# A minibinder against an MmcQ/YjbR family DNA-binding protein

Target sequence: MMTLRHKKGITYDIFVKMALAIPGVGESTSYGTCALKVKGKLMARLKEDGQSVVLRTSWEAREQRLALYPEVFYLTGHYRSHPWILMRLNTASSSLAKPAIIHAWQQCAS

Starting binder sequence: SEEEVKHQLFDLVTQINKIRRKAKATGSKAKLRSFLKQLDEILAKIEKILKENPSLPKAQAKFALDKHEEVYDLVKRRAQ

Folding the sequences together gives this model.
Amino acid sequence: MMTLRHKKGITYDIFVKMALAIPGVGESTSYGTCALKVKGKLMARLKEDGQSVVLRTSWEAREQRLALYPEVFYLTGHYRSHPWILMRLNTASSSLAKPAIIHAWQQCAS
Amino acid sequence: SEEEVKHQLFDLVTQINKIRRKAKATGSKAKLRSFLKQLDEILAKIEKILKENPSLPKAQAKFALDKHEEVYDLVKRRAQ
């Protein structure tokens, strides 16, 4: 029987649950999809295809995540010149997602 | 495990980037020389990880080593 440890990924519901544990984070919408905001600032949003989340990031943290976890984190051309990173839900573990969520929250709180 | 190794490497690169930010914020040559010593310690830890985990993808190993070299050179130039 296959264990849960062989299944990578999280659902958007799990992602939201982790994010809502941080004080001040609230659910909203942005560009017609689910979003998370902190005091009116967009922290994260679900991509239209439902398979990735866009997260706010610093430039250094983005470079580092893209380099060390390319199977999880990526960019498209729309985001290259803005401080965002995409995270694939189906390959992100909770141990990768939680620090990225906290980091996104920190970028909004500044 | 490979996941634990990647987390350790990630944390070391995070420390390098913190030193970059601190080095850009100071004119103190004493602080800059202290940062060089910290970067030497971080490199030793990176090299130990890479030696103990030869199966780590080469691109990830190269990224960490290149980041260290980049920041070391920046701090060294500022410290003279």
């Amino acid at each position: 029987m296959m264990t849960l440890r062989h299944k990578k990924g999280i659902t958007y519901d799990i992602f939201v649950k982790m994010a809502l544990a941080i004080p001040g984070v609230g659910e909203s919408t942005s560009y017609g999809t689910c979003a998370l905001k902190v005091k009116g600032k967009l922290m994260a949003r679900l991509k239209e295809d439902g398979q990735s989340v866009v997260l706010r990031t610093s430039w250094e943290a983005r470079e580092q995540r893209l380099a060390l976890y390319p199977e999880v984190f990526y960019l498209t051309g729309h985001y290259r010149s803005h401080p965002w990173i995409l995270m694939r839900l189906n390959t992100a573990s909770s141990s990768l997602a939680k620090p990225a969520i906290i980091h996104a929250w920190q970028q909004c709180a500044s | 495990s490979e996941e634990e190794v990647k987390h350790q490497l990630f944390d070391l690169v995070t420390q390098i980037n913190k030193i970059r930010r601190k080095a850009k914020a100071t004119g103190s040559k004493a602080k800059l020389r202290s940062f060089l010593k910290q970067l030497d310690e971080i490199l030793a830890k990176i090299e130990k990880i890479l030696k103990e985990n030869p199966s780590l993808p080469k691109a990830q190993a190269k990224f960490a080593l290149d980041k260290h070299e980049e920041v070391y050179d920046l701090v060294k130039r500022r410290a003279q």

The target was an MmcQ/YjbR family DNA-binding protein from Pseudomonadota, and the binder was a helical miniprotein of 80 residues. The site centred on a target helix bearing Glu60, Glu63, Gln64, Arg65, Ala67 and Leu68, together with Tyr69 and Glu71 in the following loop.

From binder helix 1, Phe10 lay across the middle of this site. Lys6 and His7 met the target loop, while Val13, Thr14 and Asn17 ran toward target Gln64 and Glu60. Binder helix 3 contributed Gln60, Phe63 and Lys67.

All structures and binding outcomes described here were computed, not measured. Each mutant was compared with the parent, meaning the best design up to that point.

## F10M

The change F10M, in binder helix 1, was predicted to weaken binding greatly. Phe10 had rested against target Gln64, Arg65, Leu68 and Tyr69, with a hydrogen bond from its backbone to Gln64. Methionine preserved all of this except the packing with Gln64. So large a penalty suggested that a flexible chain could reach much the same neighbours without replacing the broad, rigid face of a ring.

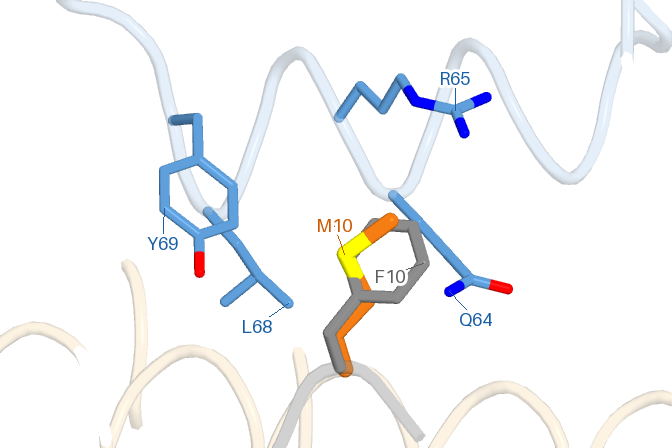
F10M with target Gln64, Arg65, Leu68 and Tyr69, showing the old side chain in gray, the new one in orange and target residues in blue. Dashes in these pictures mark polar contacts in a single prediction; the text follows the consensus of the predictions, so the two can differ.

## K67R

Predicted affinity decreased with K67R, in binder helix 3. Lys67 had formed a salt bridge with target Glu63, whereas arginine lost that pairing and only grazed target Glu60. Elsewhere, binder His7 and Asn17 gained hydrogen bonds to target Ser95 and Gln64, respectively, and binder Val13 reached target Leu68. These additions apparently did not compensate, and lysine stayed.

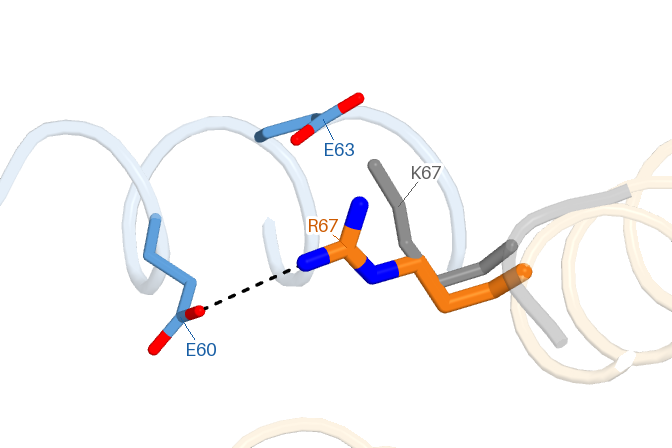
K67R beside target Glu60 and Glu63.

## V13H

By the model, the V13H mutant was far less likely to bind. Val13, on binder helix 1, had sat against target Gln64. With histidine there, the binder could not be placed reliably, so no new contacts could be read. The larger, polar ring may have been hard to accommodate so close to the target helix.

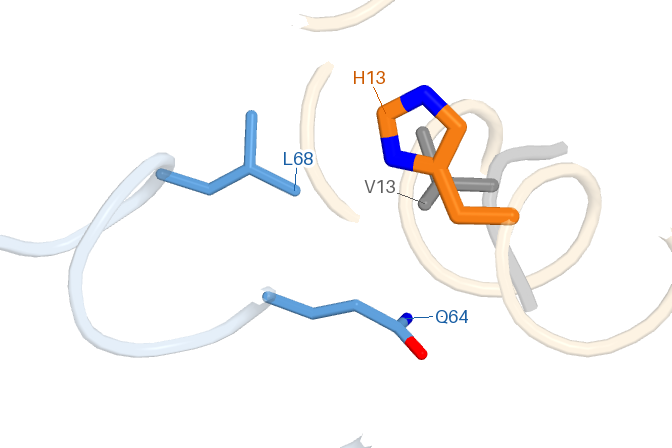
V13H with target Gln64 and Leu68.

## F63A

Removing the aromatic ring from binder helix 3 with F63A was predicted to be severely damaging. Phe63 had covered target Glu63, Gln64, Ala67 and Leu68, and the alanine mutant had no dependable bound arrangement. A methyl group presumably could not span this stretch of helix, where even the polar residues offered hydrocarbon stems for a ring to lie on.

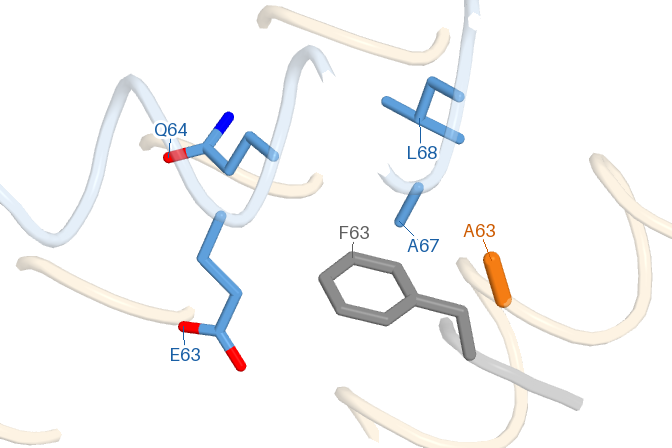
F63A facing target Glu63, Gln64, Ala67 and Leu68.

## N17D

N17D brought a large decrease in predicted affinity. Asn17, on binder helix 1, had leaned against target Glu60, but aspartate made only glancing contact with Glu60 and Gln64. Because the two side chains are nearly the same shape, charge was the likely cause: the change set a carboxylate beside that of the target glutamate.

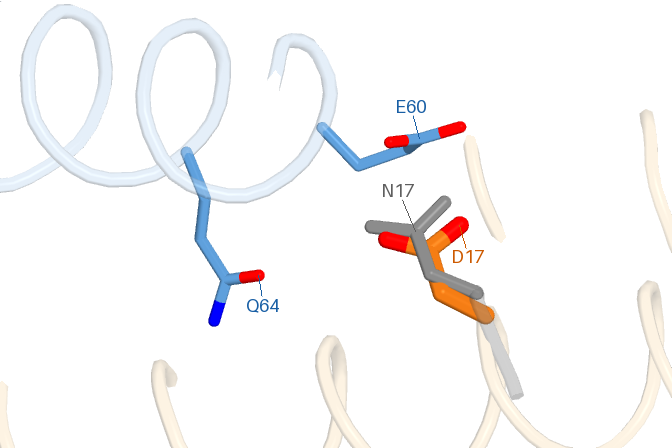
N17D near target Glu60 and Gln64.

## K6R

K6R, early in binder helix 1, was predicted to strengthen binding. Like lysine, arginine lay against target Tyr69 and formed a salt bridge with target Glu71. It added a hydrogen bond to the backbone of target Leu68, while its own backbone bonded to Tyr69. A guanidinium group can serve several acceptors at once, and the richer bonding probably outweighed its closeness to the positive charge of target Lys8. This mutant became the parent.

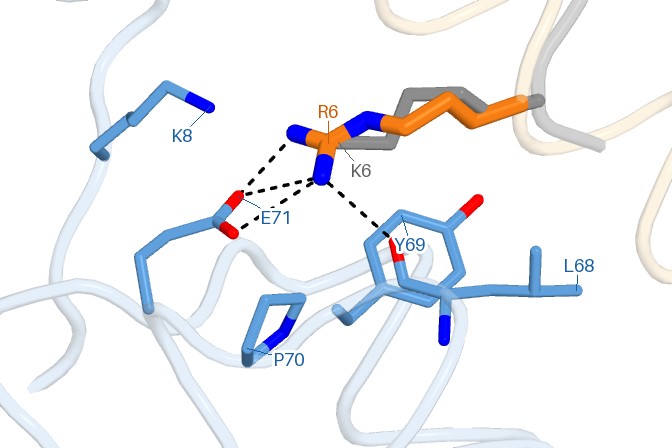
K6R among target Lys8, Leu68, Tyr69, Pro70 and Glu71.

## F10L

On the new parent, F10L sharply lowered predicted affinity. Leucine still touched target Gln64 and Leu68, but it gave up the ring's contacts with Arg65 and Tyr69, as well as the backbone hydrogen bond to Gln64. Taken with F10M, this implied that hydrophobicity alone was insufficient at binder position 10, and that the reach and flat shape of phenylalanine mattered.

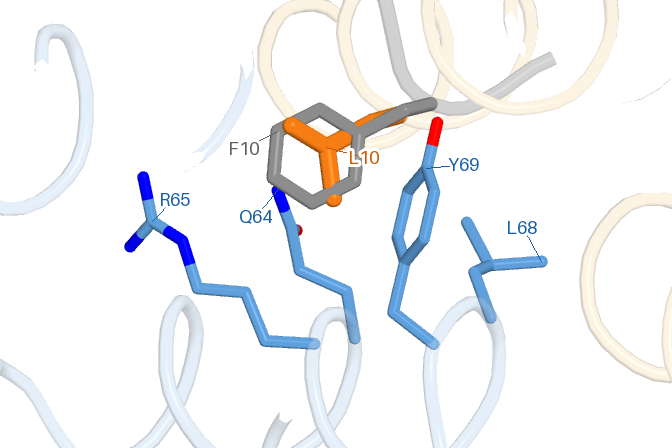
F10L with target Gln64, Arg65, Leu68 and Tyr69.

## F63M

The model rated F63M less likely to bind than the parent. Methionine retained contact with target Ala67 and Leu68 but not with Glu63 or Gln64. On binder helix 1, Leu9 gained contact with target Leu68, while Phe10 lost its packing with target Tyr69. As with alanine, incomplete coverage of the target helix was a plausible explanation, and Phe63 was kept.

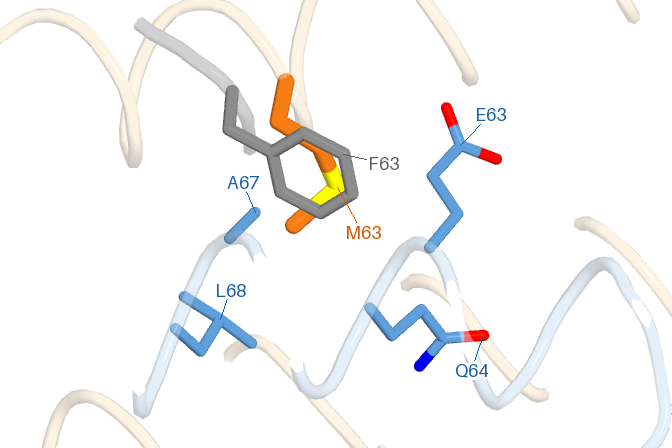
F63M opposite target Glu63, Gln64, Ala67 and Leu68.

## Q60R

Q60R, in binder helix 3, was predicted to be damaging. Gln60 had touched target Leu68 and hydrogen-bonded to its backbone. Arginine did both and added a salt bridge to target Glu71, so the contacts did not explain the result. Binder Arg6 already paired with that glutamate, which may have left little to gain from another positive charge.

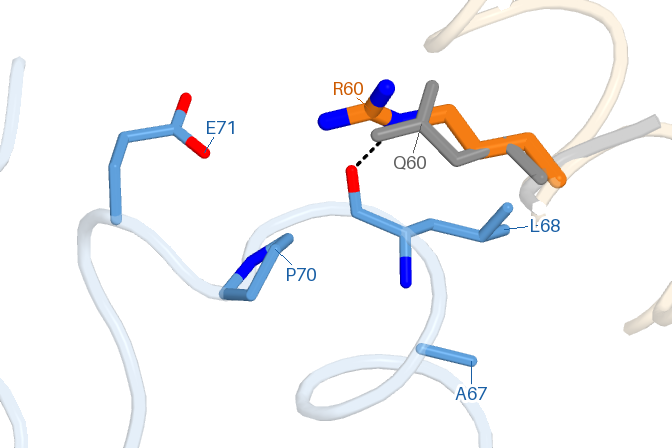
Q60R with target Ala67, Leu68, Pro70 and Glu71.

## H7N

Predicted affinity increased with H7N, in binder helix 1. His7 had bonded to target Tyr69 through its backbone alone. Asparagine kept that hydrogen bond and made another to the same tyrosine through its side chain, while binder Glu3 settled against target Leu96. The compact amide seemed better placed for Tyr69 than the imidazole had been. The change was carried forward, giving a parent with both K6R and H7N.

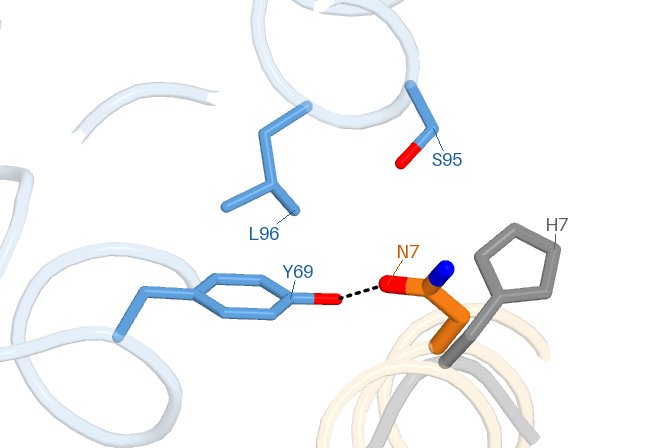
H7N beside target Tyr69, Ser95 and Leu96.

## F35W

F35W left predicted affinity essentially unchanged. Position 35 lay on binder helix 2, where neither phenylalanine nor tryptophan made lasting contact with the target. The larger ring appeared to be accommodated without adding anything to the interface, and it was not adopted.

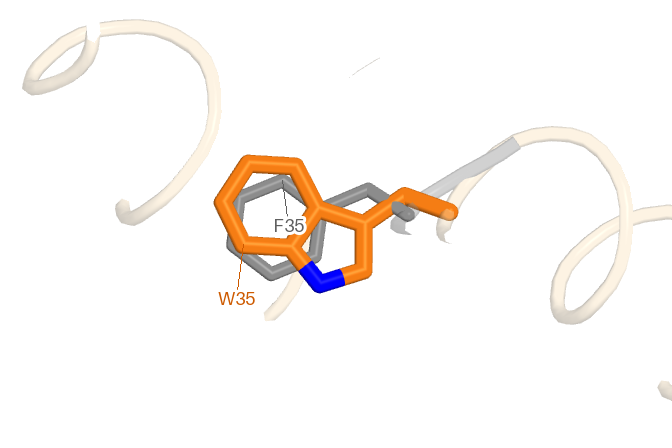
F35W, with no target residue close enough to be drawn.

## S28D

The change S28D, in a binder loop, was predicted to be tolerated but no improvement, and the parent stood. Neither serine nor aspartate engaged the target consistently. The contrast with N17D suggested that the cost of a new negative charge depended on where it was placed.

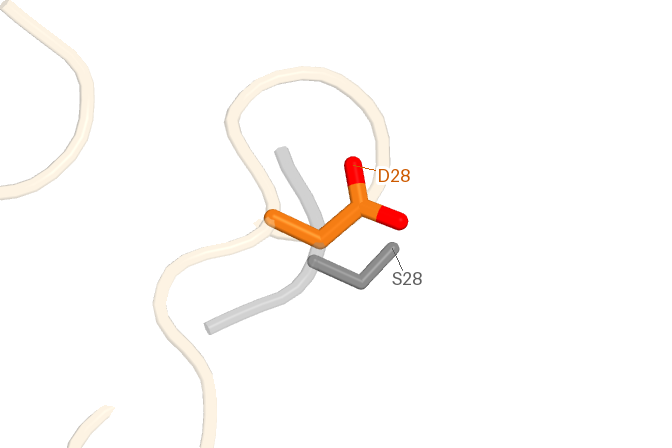
S28D, with no target residue within drawing range.

## E3H

With E3H, near the start of binder helix 1, predicted affinity fell steeply. In the parent, Glu3 hydrogen-bonded to target Ser93 and Ser95 and rested on Leu96. Histidine merely brushed target Tyr69, Glu71 and Leu96. The disturbance spread to target Tyr69, which lost its hydrogen bond with the backbone of binder Arg6 and its packing with binder Phe10. A carboxylate is a good acceptor for serine hydroxyls, and this one probably helped hold the end of the helix in position.

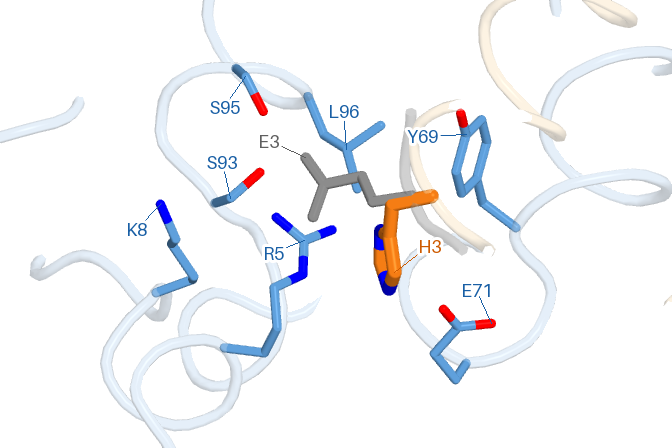
E3H with nearby target residues, including Tyr69, Glu71, Ser93, Ser95 and Leu96.

## A64V

The A64V mutant was about as likely to bind as the parent, by the model. Ala64, on binder helix 3, had no persistent contact with the target, and valine only just reached target Leu68. The added methyl groups presumably buried too little surface to matter, and alanine remained.

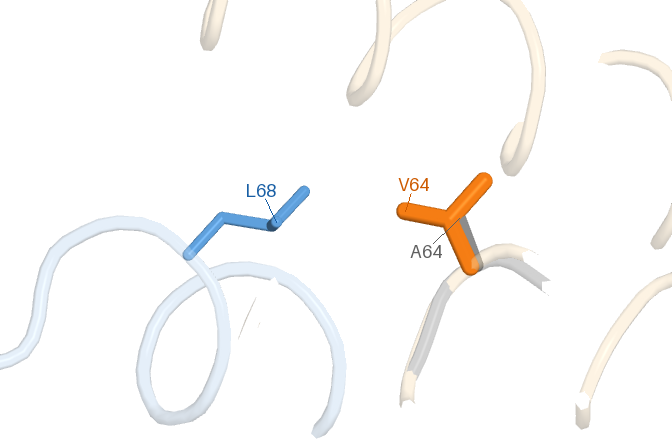
A64V near target Leu68.

## K67R alongside K6R and H7N

Made on the parent carrying Arg6 and Asn7, K67R was again predicted to weaken binding. This time arginine kept the salt bridge that lysine made with target Glu63, so loss of that pairing could not account for both results. The contacts left the preference unexplained, although the smaller ammonium group of lysine may have fitted the local geometry better.

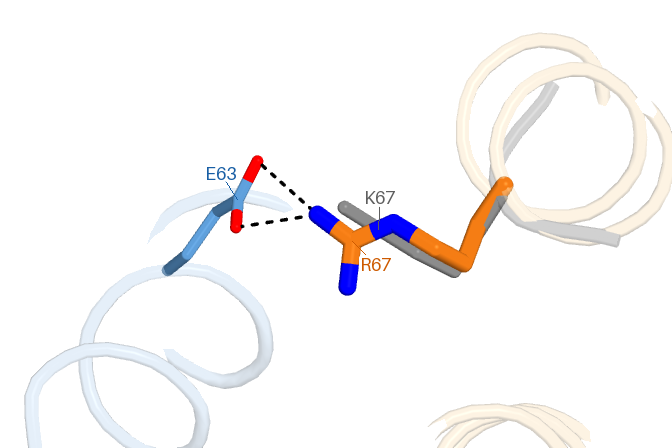
K67R with target Glu63.

## V13G

V13G was predicted to be roughly neutral and was not carried forward. Glycine reduced the packing of Val13 against target Gln64 to a faint touch. That glutamine gained a hydrogen bond with the backbone of binder Thr14 and lost one with binder Asn17. Read with V13H, the result suggested that binder position 13 could spare its side chain more easily than accept a bulky, polar one.

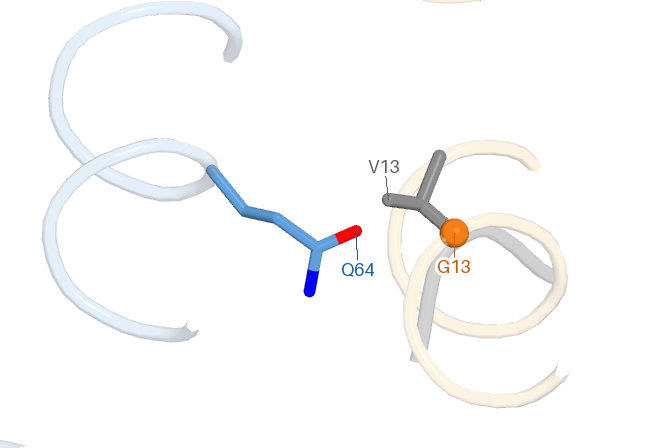
V13G beside target Gln64.

## The design with K6R and H7N

The best design combined K6R and H7N and was, by the model, far more likely to bind than the starting binder.

Final binder sequence: SEEEVRNQLFDLVTQINKIRRKAKATGSKAKLRSFLKQLDEILAKIEKILKENPSLPKAQAKFALDKHEEVYDLVKRRAQ

Its interface was predicted with confidence. Binder helix 1 stretched from Glu3, at target Ser93 and Ser95, to Arg20 and Arg21, which formed salt bridges with target Glu60. Between these ends, binder Leu9, Phe10, Gln60 and Phe63 gathered around target Leu68, and binder Thr14 and Asn17 hydrogen-bonded to target Gln64.

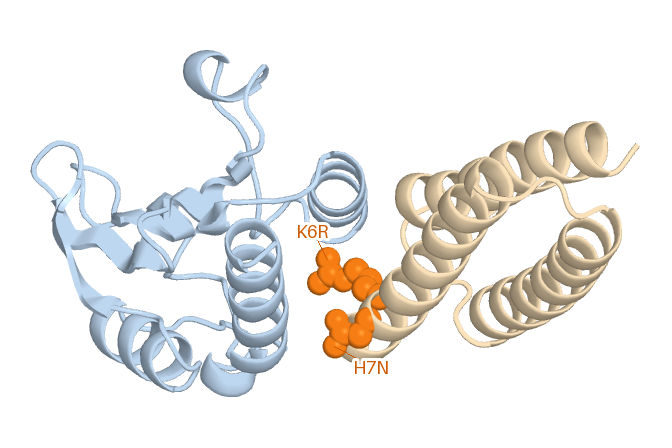
The whole final complex, with the target in pale blue, the binder in pale orange and the side chains changed by K6R and H7N as orange spheres.

## What the target wanted from a binder

The predictions favored phenylalanine at binder positions 10 and 63, covering the target surface from Glu63 to Tyr69. Around this centre they favored well-placed polar groups on the binder: glutamate at 3 for target Ser93 and Ser95, arginine at 6 for target Glu71 and the Leu68 backbone, asparagine at 7 for target Tyr69, and lysine at 67 for target Glu63. Neutral amides were preferred at binder positions 17 and 60. Both predicted gains came with added hydrogen bonds where the target helix gave way to its loop.

The binder changes to avoid, by the model, were nonaromatic replacements for either interface phenylalanine, histidine at 3 or 13, an acid at 17 beside target Glu60, and arginine at 60 or 67, even when it formed a salt bridge. Glycine at 13 and the changes tried at binder positions 28, 35 and 64 made little predicted difference.